Student: The binder covers a patch of the vertebrate molybdopterin synthase catalytic subunit where helices, loops and strands meet, with aromatic and other nonpolar side chains lying among charged ones.

The target sequence is: MAEDGGSYLDLIKLTTDKLSIDTVSDSVTCSSCGAVSLFLGTTRDHFEGKTVVQLEYEAYVPMAESELRKICADIRATWPTVRHICIHHRLGVVPITETSVIIAVSSPHRHDSLEAVKYCIDTLKATVPIWKKEIYESEEPCWKENKECKWAESRLKSKAS

The starting minibinder, 63 residues long, is: QTLYELLLMSREILEKQDGKESKEYLKWVEKLIRYFERGEYKHSNENYTTMKTILDYAKKLAQ

Predicted structure:
């Protein structure tokens, strides 16, 4: 019915399909909002002096969606003027220059949507368990090293012998 | 607590569950454990907070 002119949508999608900027941007547009703020995460061709040829993303979708919904709830508690939030994250192989994540937030004026987008991507990267593997031209896939895990791994190999 | 220990705790909780989602989640947790044990573990976004999220989700499924 047309009576829901005040809807507040949290649109979350984890997909192996190529992401669409137009789809995400259109999904958060509304007549009461003069601002849509966007973040696009794209694939760089270099990391730490190595040439990156593609990224690969992996997640347990129900859990990742649950964590993304918590981020949306935090955004709305912090910036009550935010209208719509859309988060699309690609899973599987993401080639060079293609987009791995798109975040869009609409609000009446630009300040809140800009702040919310920044918060969203920072928190997503810090808290949502979406694994990223960077594949380098040197033929050896390499995830970023977690120095805490090296200690535990060493102890396990010692005990296994 | 080390990141590996959080994964082991998650597996322990899930092994006691009989639901469909718990069994599917357990498969995913076991994949992460194997990557860690073989030195092939995935590091991106891997930190205490994300590993705690994995454990908390296992606990949620156990309720």
């Amino acid at each position: 019915m047309a009576e829901d002119g005040g809807s507040y949508l949290d649109l979350i999608k984890l997909t192996t399909d190529k992401l669409s900027i137009d789809t995400v941007s259109d999904s958060v547009t509304c007549s009461s909002c003069g601002a849509v703020s966007l973040f696009l995460g794209t694939t760089r061709d270099h990391f730490e002096g190595k040439t990156v040829v593609q990224l690969e993303y992996e997640a347990y979708v129900p859990m990742a969606e649950s964590e993304l919904r918590k981020i949306c709830a935090d955004i709305r508690a912090t910036w009550p003027t935010v209208r719509h939030i859309c988060i699309h994250h690609r899973l599987g192989v993401v080639p060079i220059t293609e987009t791995s994540v798109i975040i869009a937030v609409s609000s009446p004026h630009r300040h809140d949507s800009l702040e919310a987008v920044k918060y969203c991507i920072d928190t997503l990267k810090a808290t949502v368990p979406i694994w990223k593997k960077e594949i380098y031209e040197s033929e050896e896939p390499c995830w970023k090293e977690n120095k805490e895990c090296k200690w535990a791994e060493s102890r396990l190999k010692s005990k296994a012998s | 607590q080390t990141l590996y220990e959080l994964l082991l705790m998650s597996r322990e909780i899930l092994e006691k569950q009989d639901g469909k989602e718990s069994k599917e989640y357990l498969k995913w947790v076991e994949k992460l454990i194997r990557y860690f044990e073989r030195g092939e573990y995935k590091h991106s976004n891997e930190n205490y907070t994300t590993m705690k999220t994995i454990l908390d989700y296992a606990k949620k499924l156990a309720q």

How do they fit together?

Tutor: The structures are models and every effect on binding is a computed estimate, with no experiment behind either. On binder helix 2, Y25, W28 and L32 lie across target A59, Y60, M63 and W131, and K31 forms a salt bridge with target E58. On helix 4, T49, T50, T53, I54 and Y57 cover a strip from target T127 and P129 to M63 and Y60. Other binder residues reach the target's C-terminal stretch. This design is our first baseline, and a variant replaces it only by doing better.

Student: What happens with G39I and I54N?

Tutor: Predicted affinity is far lower, and the variant has no reliable placement on the target. Binder G39, in a loop, has no stable contact, while I54 rests on target M63 and W131. A polar asparagine may suit that nonpolar spot poorly, or isoleucine may strain a loop that needs glycine's flexibility. The two effects cannot be separated.

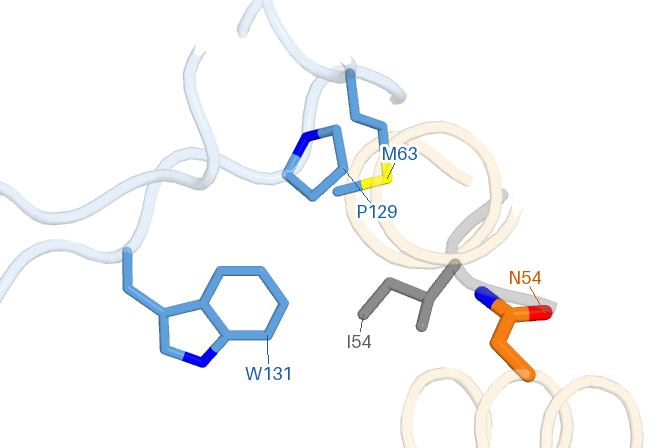
I54N overlaid on the earlier pose near target M63, P129 and W131, with the old side chain gray, the new one orange and target residues blue. Throughout, dashed lines are the polar contacts of just the one model drawn; the text follows the consensus of the predictions, so the two can differ.

Student: And F36E, on helix 2?

Tutor: Computed binding is about level, so the baseline stays. Binder F36 only grazes target A152 and L156, and glutamate finds no lasting partner. The binder shifts and its T2 leaves target W151, suggesting that these outlying contacts matter little.

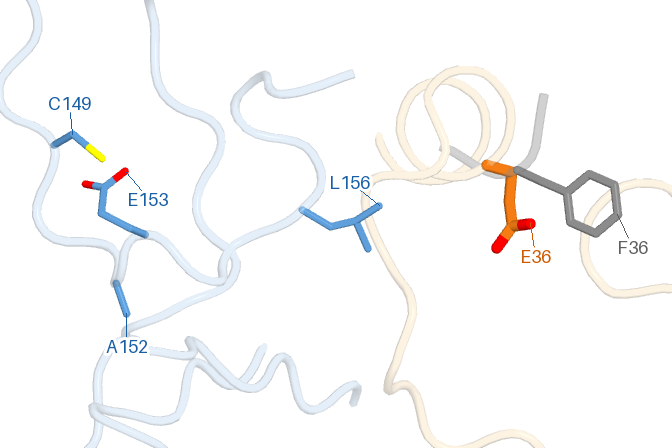
F36E with target C149, A152, E153 and L156.

Student: What about E46Q with T49K?

Tutor: The prediction hardly changes, and neither is kept. Binder loop residue 46 loses faint contacts with target W131 and N146. Where T49 rests on target T127, lysine merely brushes A126 and T127 in a shifted pose, so that packing seems dispensable here.

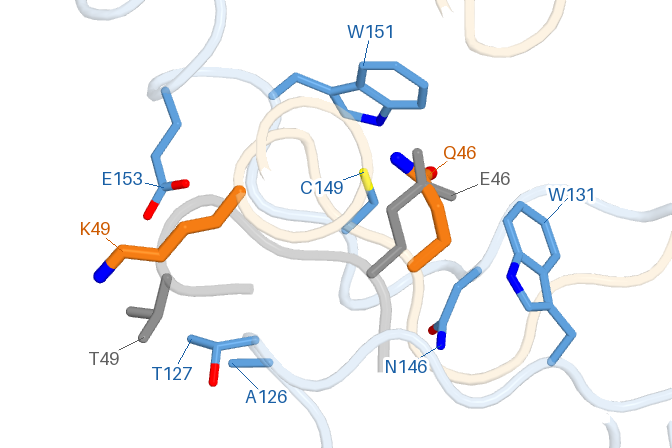
E46Q and T49K with target A126, T127, W131 and N146.

Student: How do W28Y and G39H fare?

Tutor: They come out far behind in the prediction, with no trustworthy bound arrangement. Binder W28 spans target A59, Y60, M63 and W131, which a smaller ring may cover less well. But the loop glycine is also replaced again, so either mutation could be responsible.

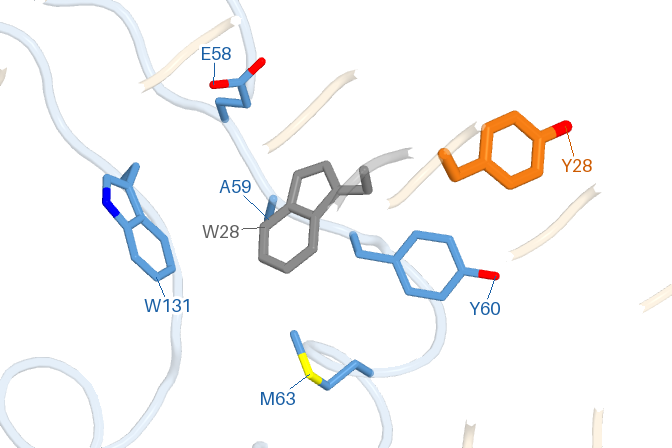
W28Y overlaid on the earlier pose, with target E58, A59, Y60, M63 and W131.

Student: What does Y25F do?

Tutor: Predicted affinity is higher, and this becomes the baseline. Both rings sit against target Y60 and M63, though the binder moves and its T2 leaves target W151. Dropping the hydroxyl may suit these largely nonpolar neighbors, but the contacts themselves do not explain the gain.

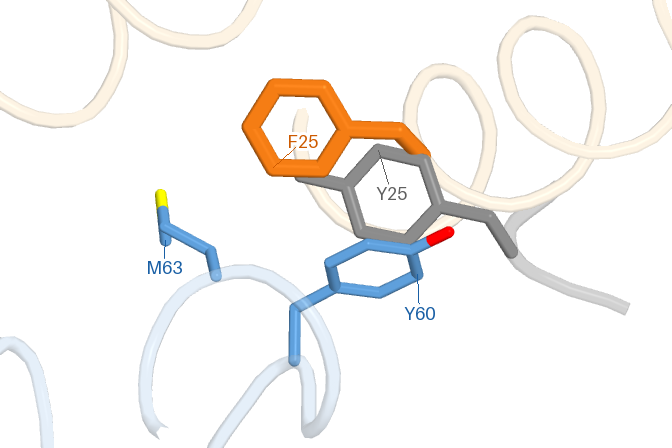
Y25F with target Y60 and M63.

Student: And H43V, on helix 3?

Tutor: It roughly ties by the score and is not adopted. In the current baseline, binder H43 lies against target W131 and K133. Valine keeps only W131, and binder E46 slips off that ring as the pose adjusts. Histidine does not appear essential here.

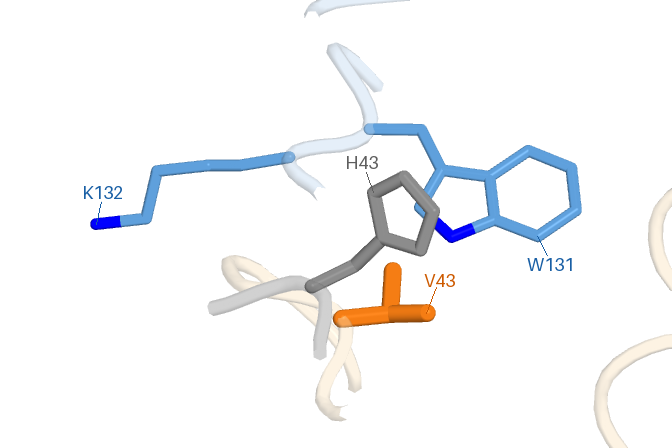
H43V with target W131 and K132, the old binder overlaid on the new pose.

Student: What about F25Y together with E46L?

Tutor: Computed binding is about unchanged, so the baseline keeps F25 and E46. Binder residue 25 still meets target Y60 and M63, and residue 46 still meets W131. Among other rearrangements, binder Y35 reaches W131 while W28 leaves it. Since F25Y undoes an earlier gain, the tie suggests that leucine compensates.

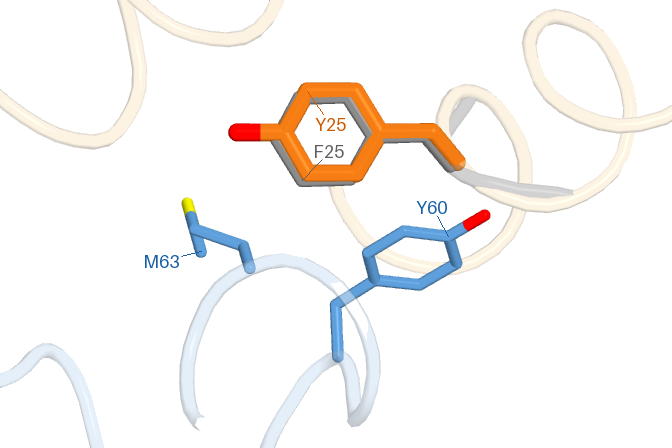
F25Y with target Y60 and M63, the old binder overlaid on the new pose.

Student: How about E40L and N45E?

Tutor: Computed binding goes down. Binder E40 lies against target W151, whereas leucine only skims W143. Binder N45 hydrogen-bonds to the backbone of target I130, whereas glutamate holds no contact. Binder H43 and E46 also come off target W131. Any of these losses could contribute.

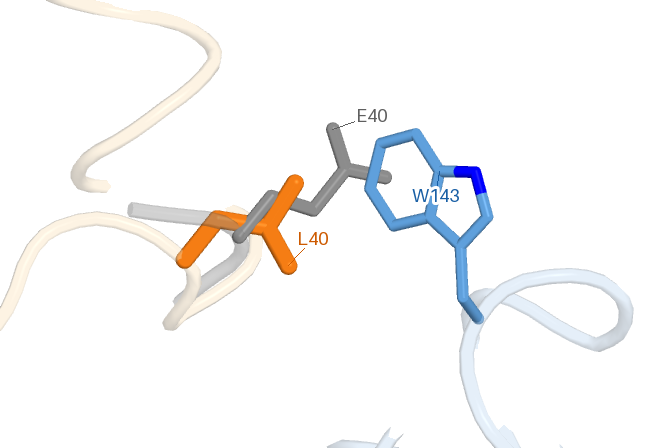
E40L with target W143, the old binder overlaid on the new pose.

Student: What comes of L32V with E46L?

Tutor: This variant is superior by the score, and both mutations join F25 in the baseline. The pose moves, but both positions touch target W131 before and after. Leucine plausibly makes a better neighbor for the indole ring than charged glutamate, as the earlier tie hints, though valine's share is unknown.

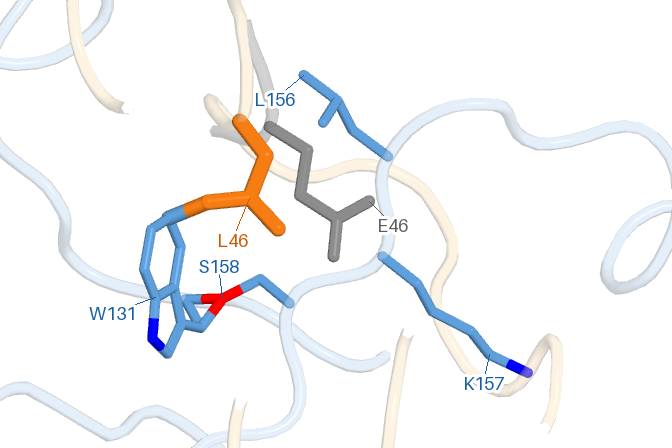
E46L with target W131, L156, K157 and S158, the old binder overlaid on the new pose.

Student: And K31R?

Tutor: Predicted affinity is much the same, so lysine stays. In this baseline binder K31 scarcely reaches target E58. Arginine makes a salt bridge there, but binder I54 loses target W131 as the pose shifts, perhaps offsetting it.

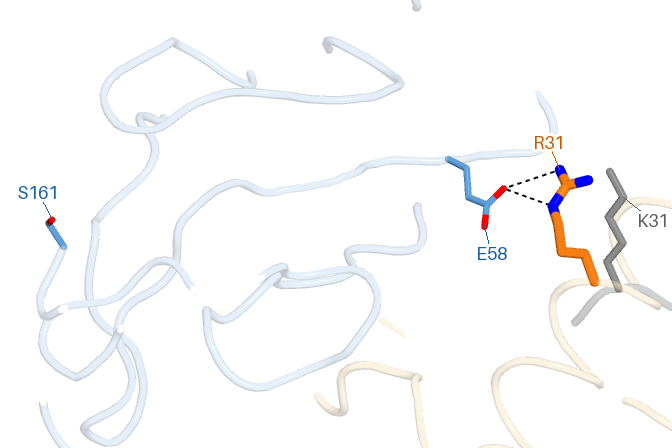
K31R with target E58 and S161.

Student: What happens with F25V and Y57E?

Tutor: Computed binding goes down sharply, and no dependable pose emerges. Binder F25 and Y57 press on target Y60 and M63 from different helices. Shrinking one and making the other charged probably strips cover from that nonpolar patch, although neither can be blamed alone.

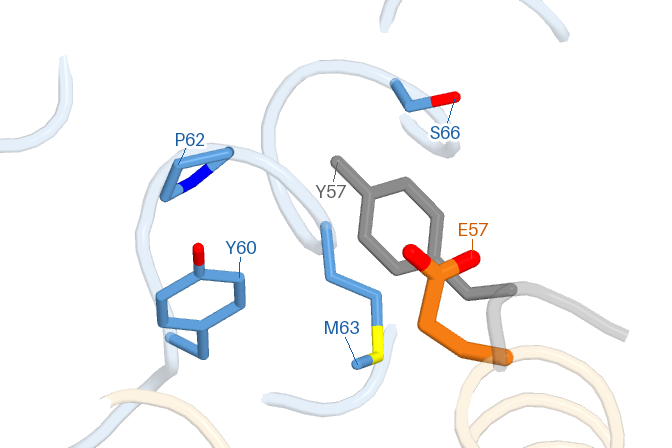
Y57E with target Y60, P62, M63 and S66.

Student: How do L46E and T53H do?

Tutor: They are far inferior by the score. Glutamate at binder position 46 loses leucine's contact with target W131. Histidine at 53 keeps target E67 and P129 and bonds to the T127 backbone, but gives up M63. The binder also moves, its Y41 reaching W131 and its E21 losing a hydrogen bond to target Y60. Lost nonpolar packing is a plausible cause at either mutated position.

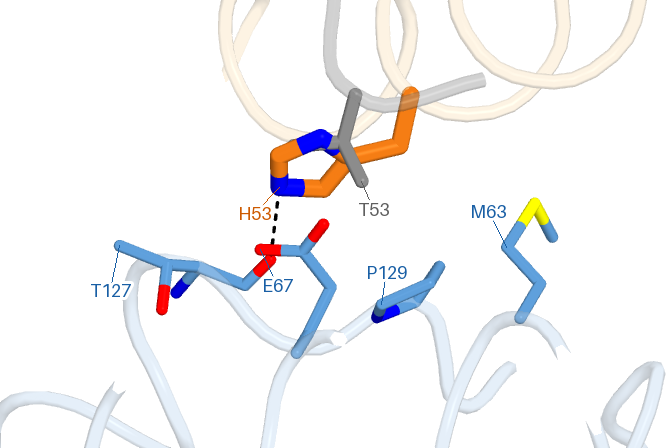
T53H with target M63, E67, T127 and P129.

Student: What about Y41D, on helix 3?

Tutor: It comes out about even in the prediction and is not retained. Binder residue 41 trades target L156 for W131. In the altered pose, binder W28 gains target E58 and Y35 gains W131, while I54 loses W131. The contacts are reshuffled with no evident net benefit.

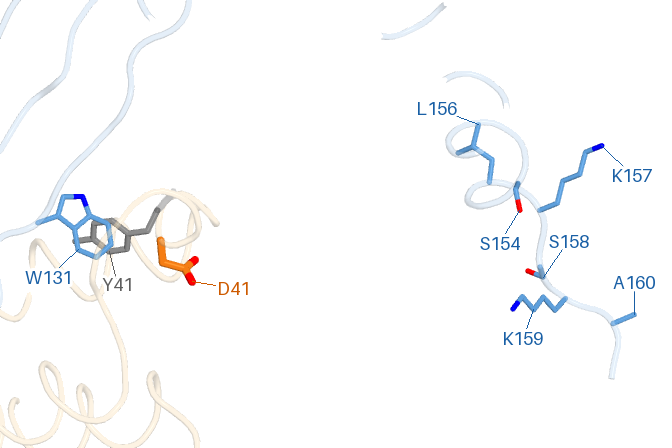
Y41D with target W131, S154, L156 and nearby residues.

Student: And S44L with T50H?

Tutor: The pair comes out ahead in the prediction and enters the baseline. Binder S44 only grazes target K132, but L44 lies on W131 and forms a backbone-to-backbone hydrogen bond with K132. Binder T50 rests on target T127 and P129, whereas H50 fits along A126 through P129 and hydrogen-bonds to the backbone of K125, A126 and V128. Binder T53 also gains a bond to the T127 backbone. Leucine seems to suit the aromatic surface and histidine the exposed polar backbone, but the credit cannot be divided.

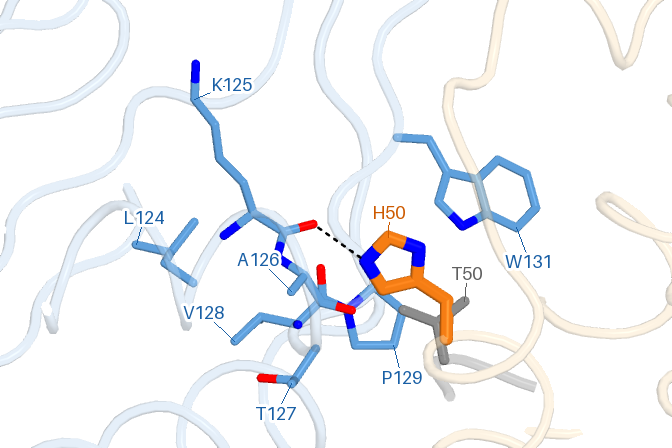
T50H with target L124 through P129 and W131.

Student: What do W28Y and K31R do together?

Tutor: Predicted affinity is lower. Tyrosine at binder position 28 keeps target A59 and Y60 and adds E58, but loses M63 and W131. Arginine preserves lysine's packing and salt bridge with E58. Binder T53 exchanges its bond to target T127 for contact with M63. The smaller ring looks the likelier cause.

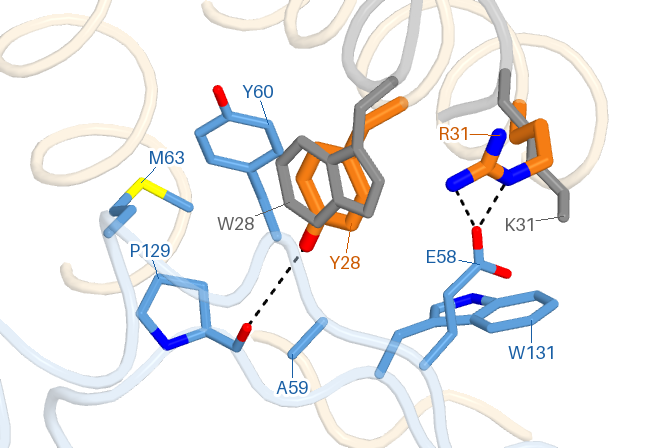
W28Y and K31R with target E58, A59, Y60, M63 and W131.

Student: And K31R alone, on this baseline?

Tutor: Computed binding holds steady, and lysine remains. Arginine keeps the salt bridge to target E58, though without lysine's packing. Either positive side chain seems to serve, which points to W28Y as the liability in the previous pair.

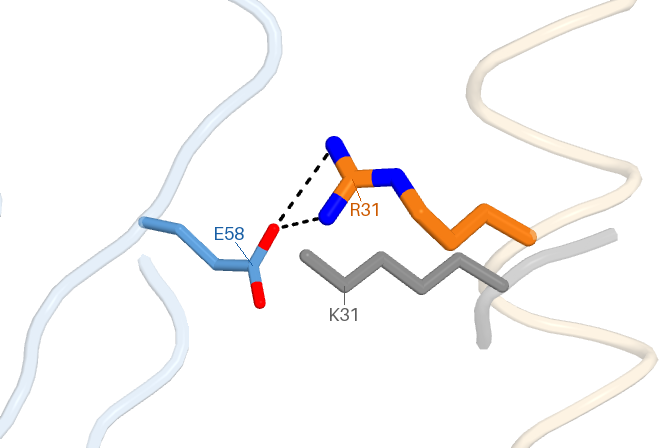
K31R with target E58.

Student: How about W28Y with H43E?

Tutor: This variant is inferior by the score. Binder H43 now rests on target Y136, whereas glutamate only brushes K132 and K133. Y28 reaches the same target residues as tryptophan, and binder T53 gains M63. Losing Y136 may matter, or tyrosine may fill the space less fully; the contacts do not settle it.

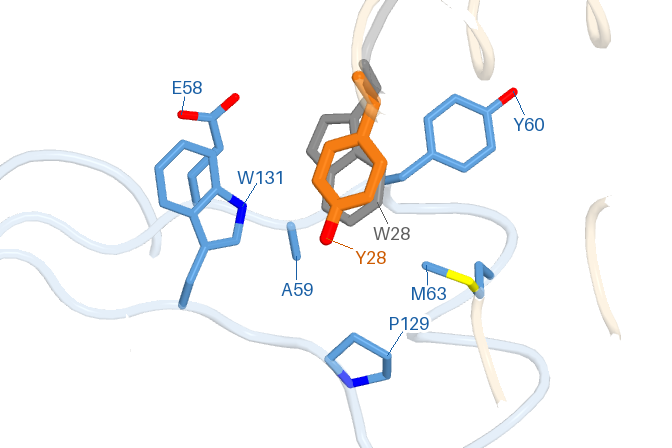
W28Y with target A59, Y60, M63 and W131.

Student: What about W28Y with H50G?

Tutor: It comes out behind in the prediction. Glycine loses all of binder H50's packing and hydrogen bonds along target K125 to P129, and may also loosen helix 4. Y28 loses target A59 but hydrogen-bonds to W131. The pose shifts, and new contacts, including a bond from binder Y35 to target E58, apparently fail to compensate. Both mutations may carry a cost.

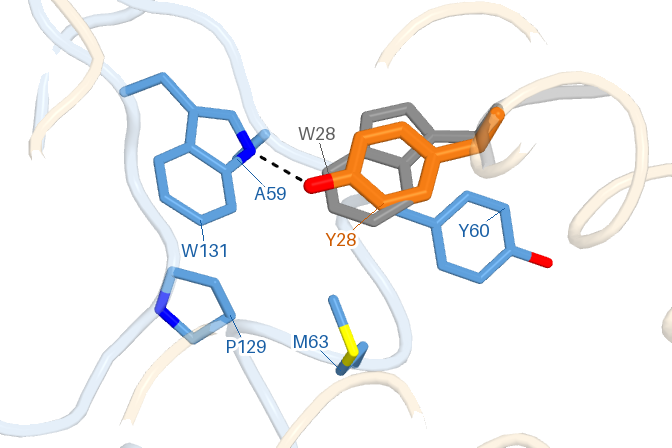
W28Y with target A59, Y60, M63 and W131, the old binder overlaid on the new pose.

Student: What does E21D do?

Tutor: Predicted affinity is essentially unchanged, so glutamate stays. Binder E21, on helix 2, lies against target Y60 and hydrogen-bonds to it, while the shorter aspartate hardly reaches. That bond seems to add little, perhaps because water competes for it.

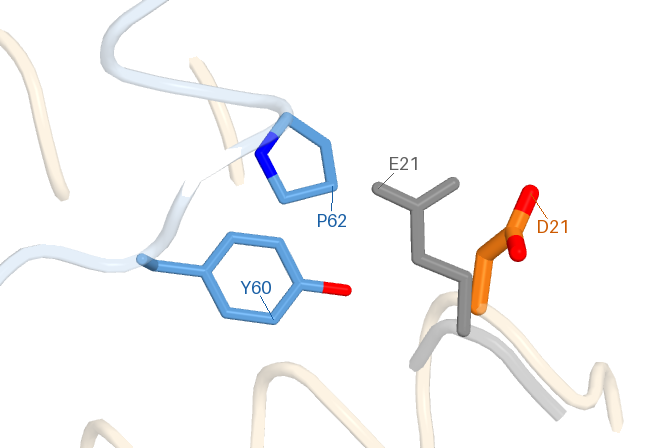
E21D with target Y60 and P62.

Student: Which design is best overall?

Tutor: The one carrying Y25F, L32V, S44L, E46L and T50H. Its predicted affinity is far higher than the starting design's, and its interface is modeled with confidence.

Its sequence is: QTLYELLLMSREILEKQDGKESKEFLKWVEKVIRYFERGEYKHLNLNYTHMKTILDYAKKLAQ

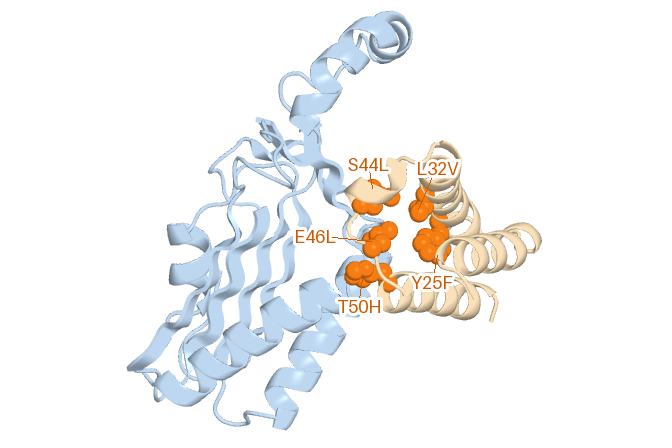
The whole final complex, with the target pale blue, the binder pale orange and side chains that differ from the start as orange spheres.

Student: So what does this target want from a binder?

Tutor: The predictions favor nonpolar cover over target Y60, M63 and W131. That means phenylalanine at binder position 25 and tryptophan at 28, supported by I54 and Y57, with aliphatic side chains at 32, 44 and 46 around W131. Beside that patch, they favor hydrogen bonds to the target backbone, from histidine at 50 and the main chain at 44. Lysine or arginine at 31 pairs with target E58, while positions 21, 36, 41 and 49 tolerate the substitutions tried.

They argue against tyrosine at 28 and glutamate at 46. Replacing G39, making 54 polar, removing the rings at 25 and 57, and introducing E40L, H43E, N45E, H50G or T53H also call for caution, though each of these appears only in paired mutations, so its individual cost is uncertain.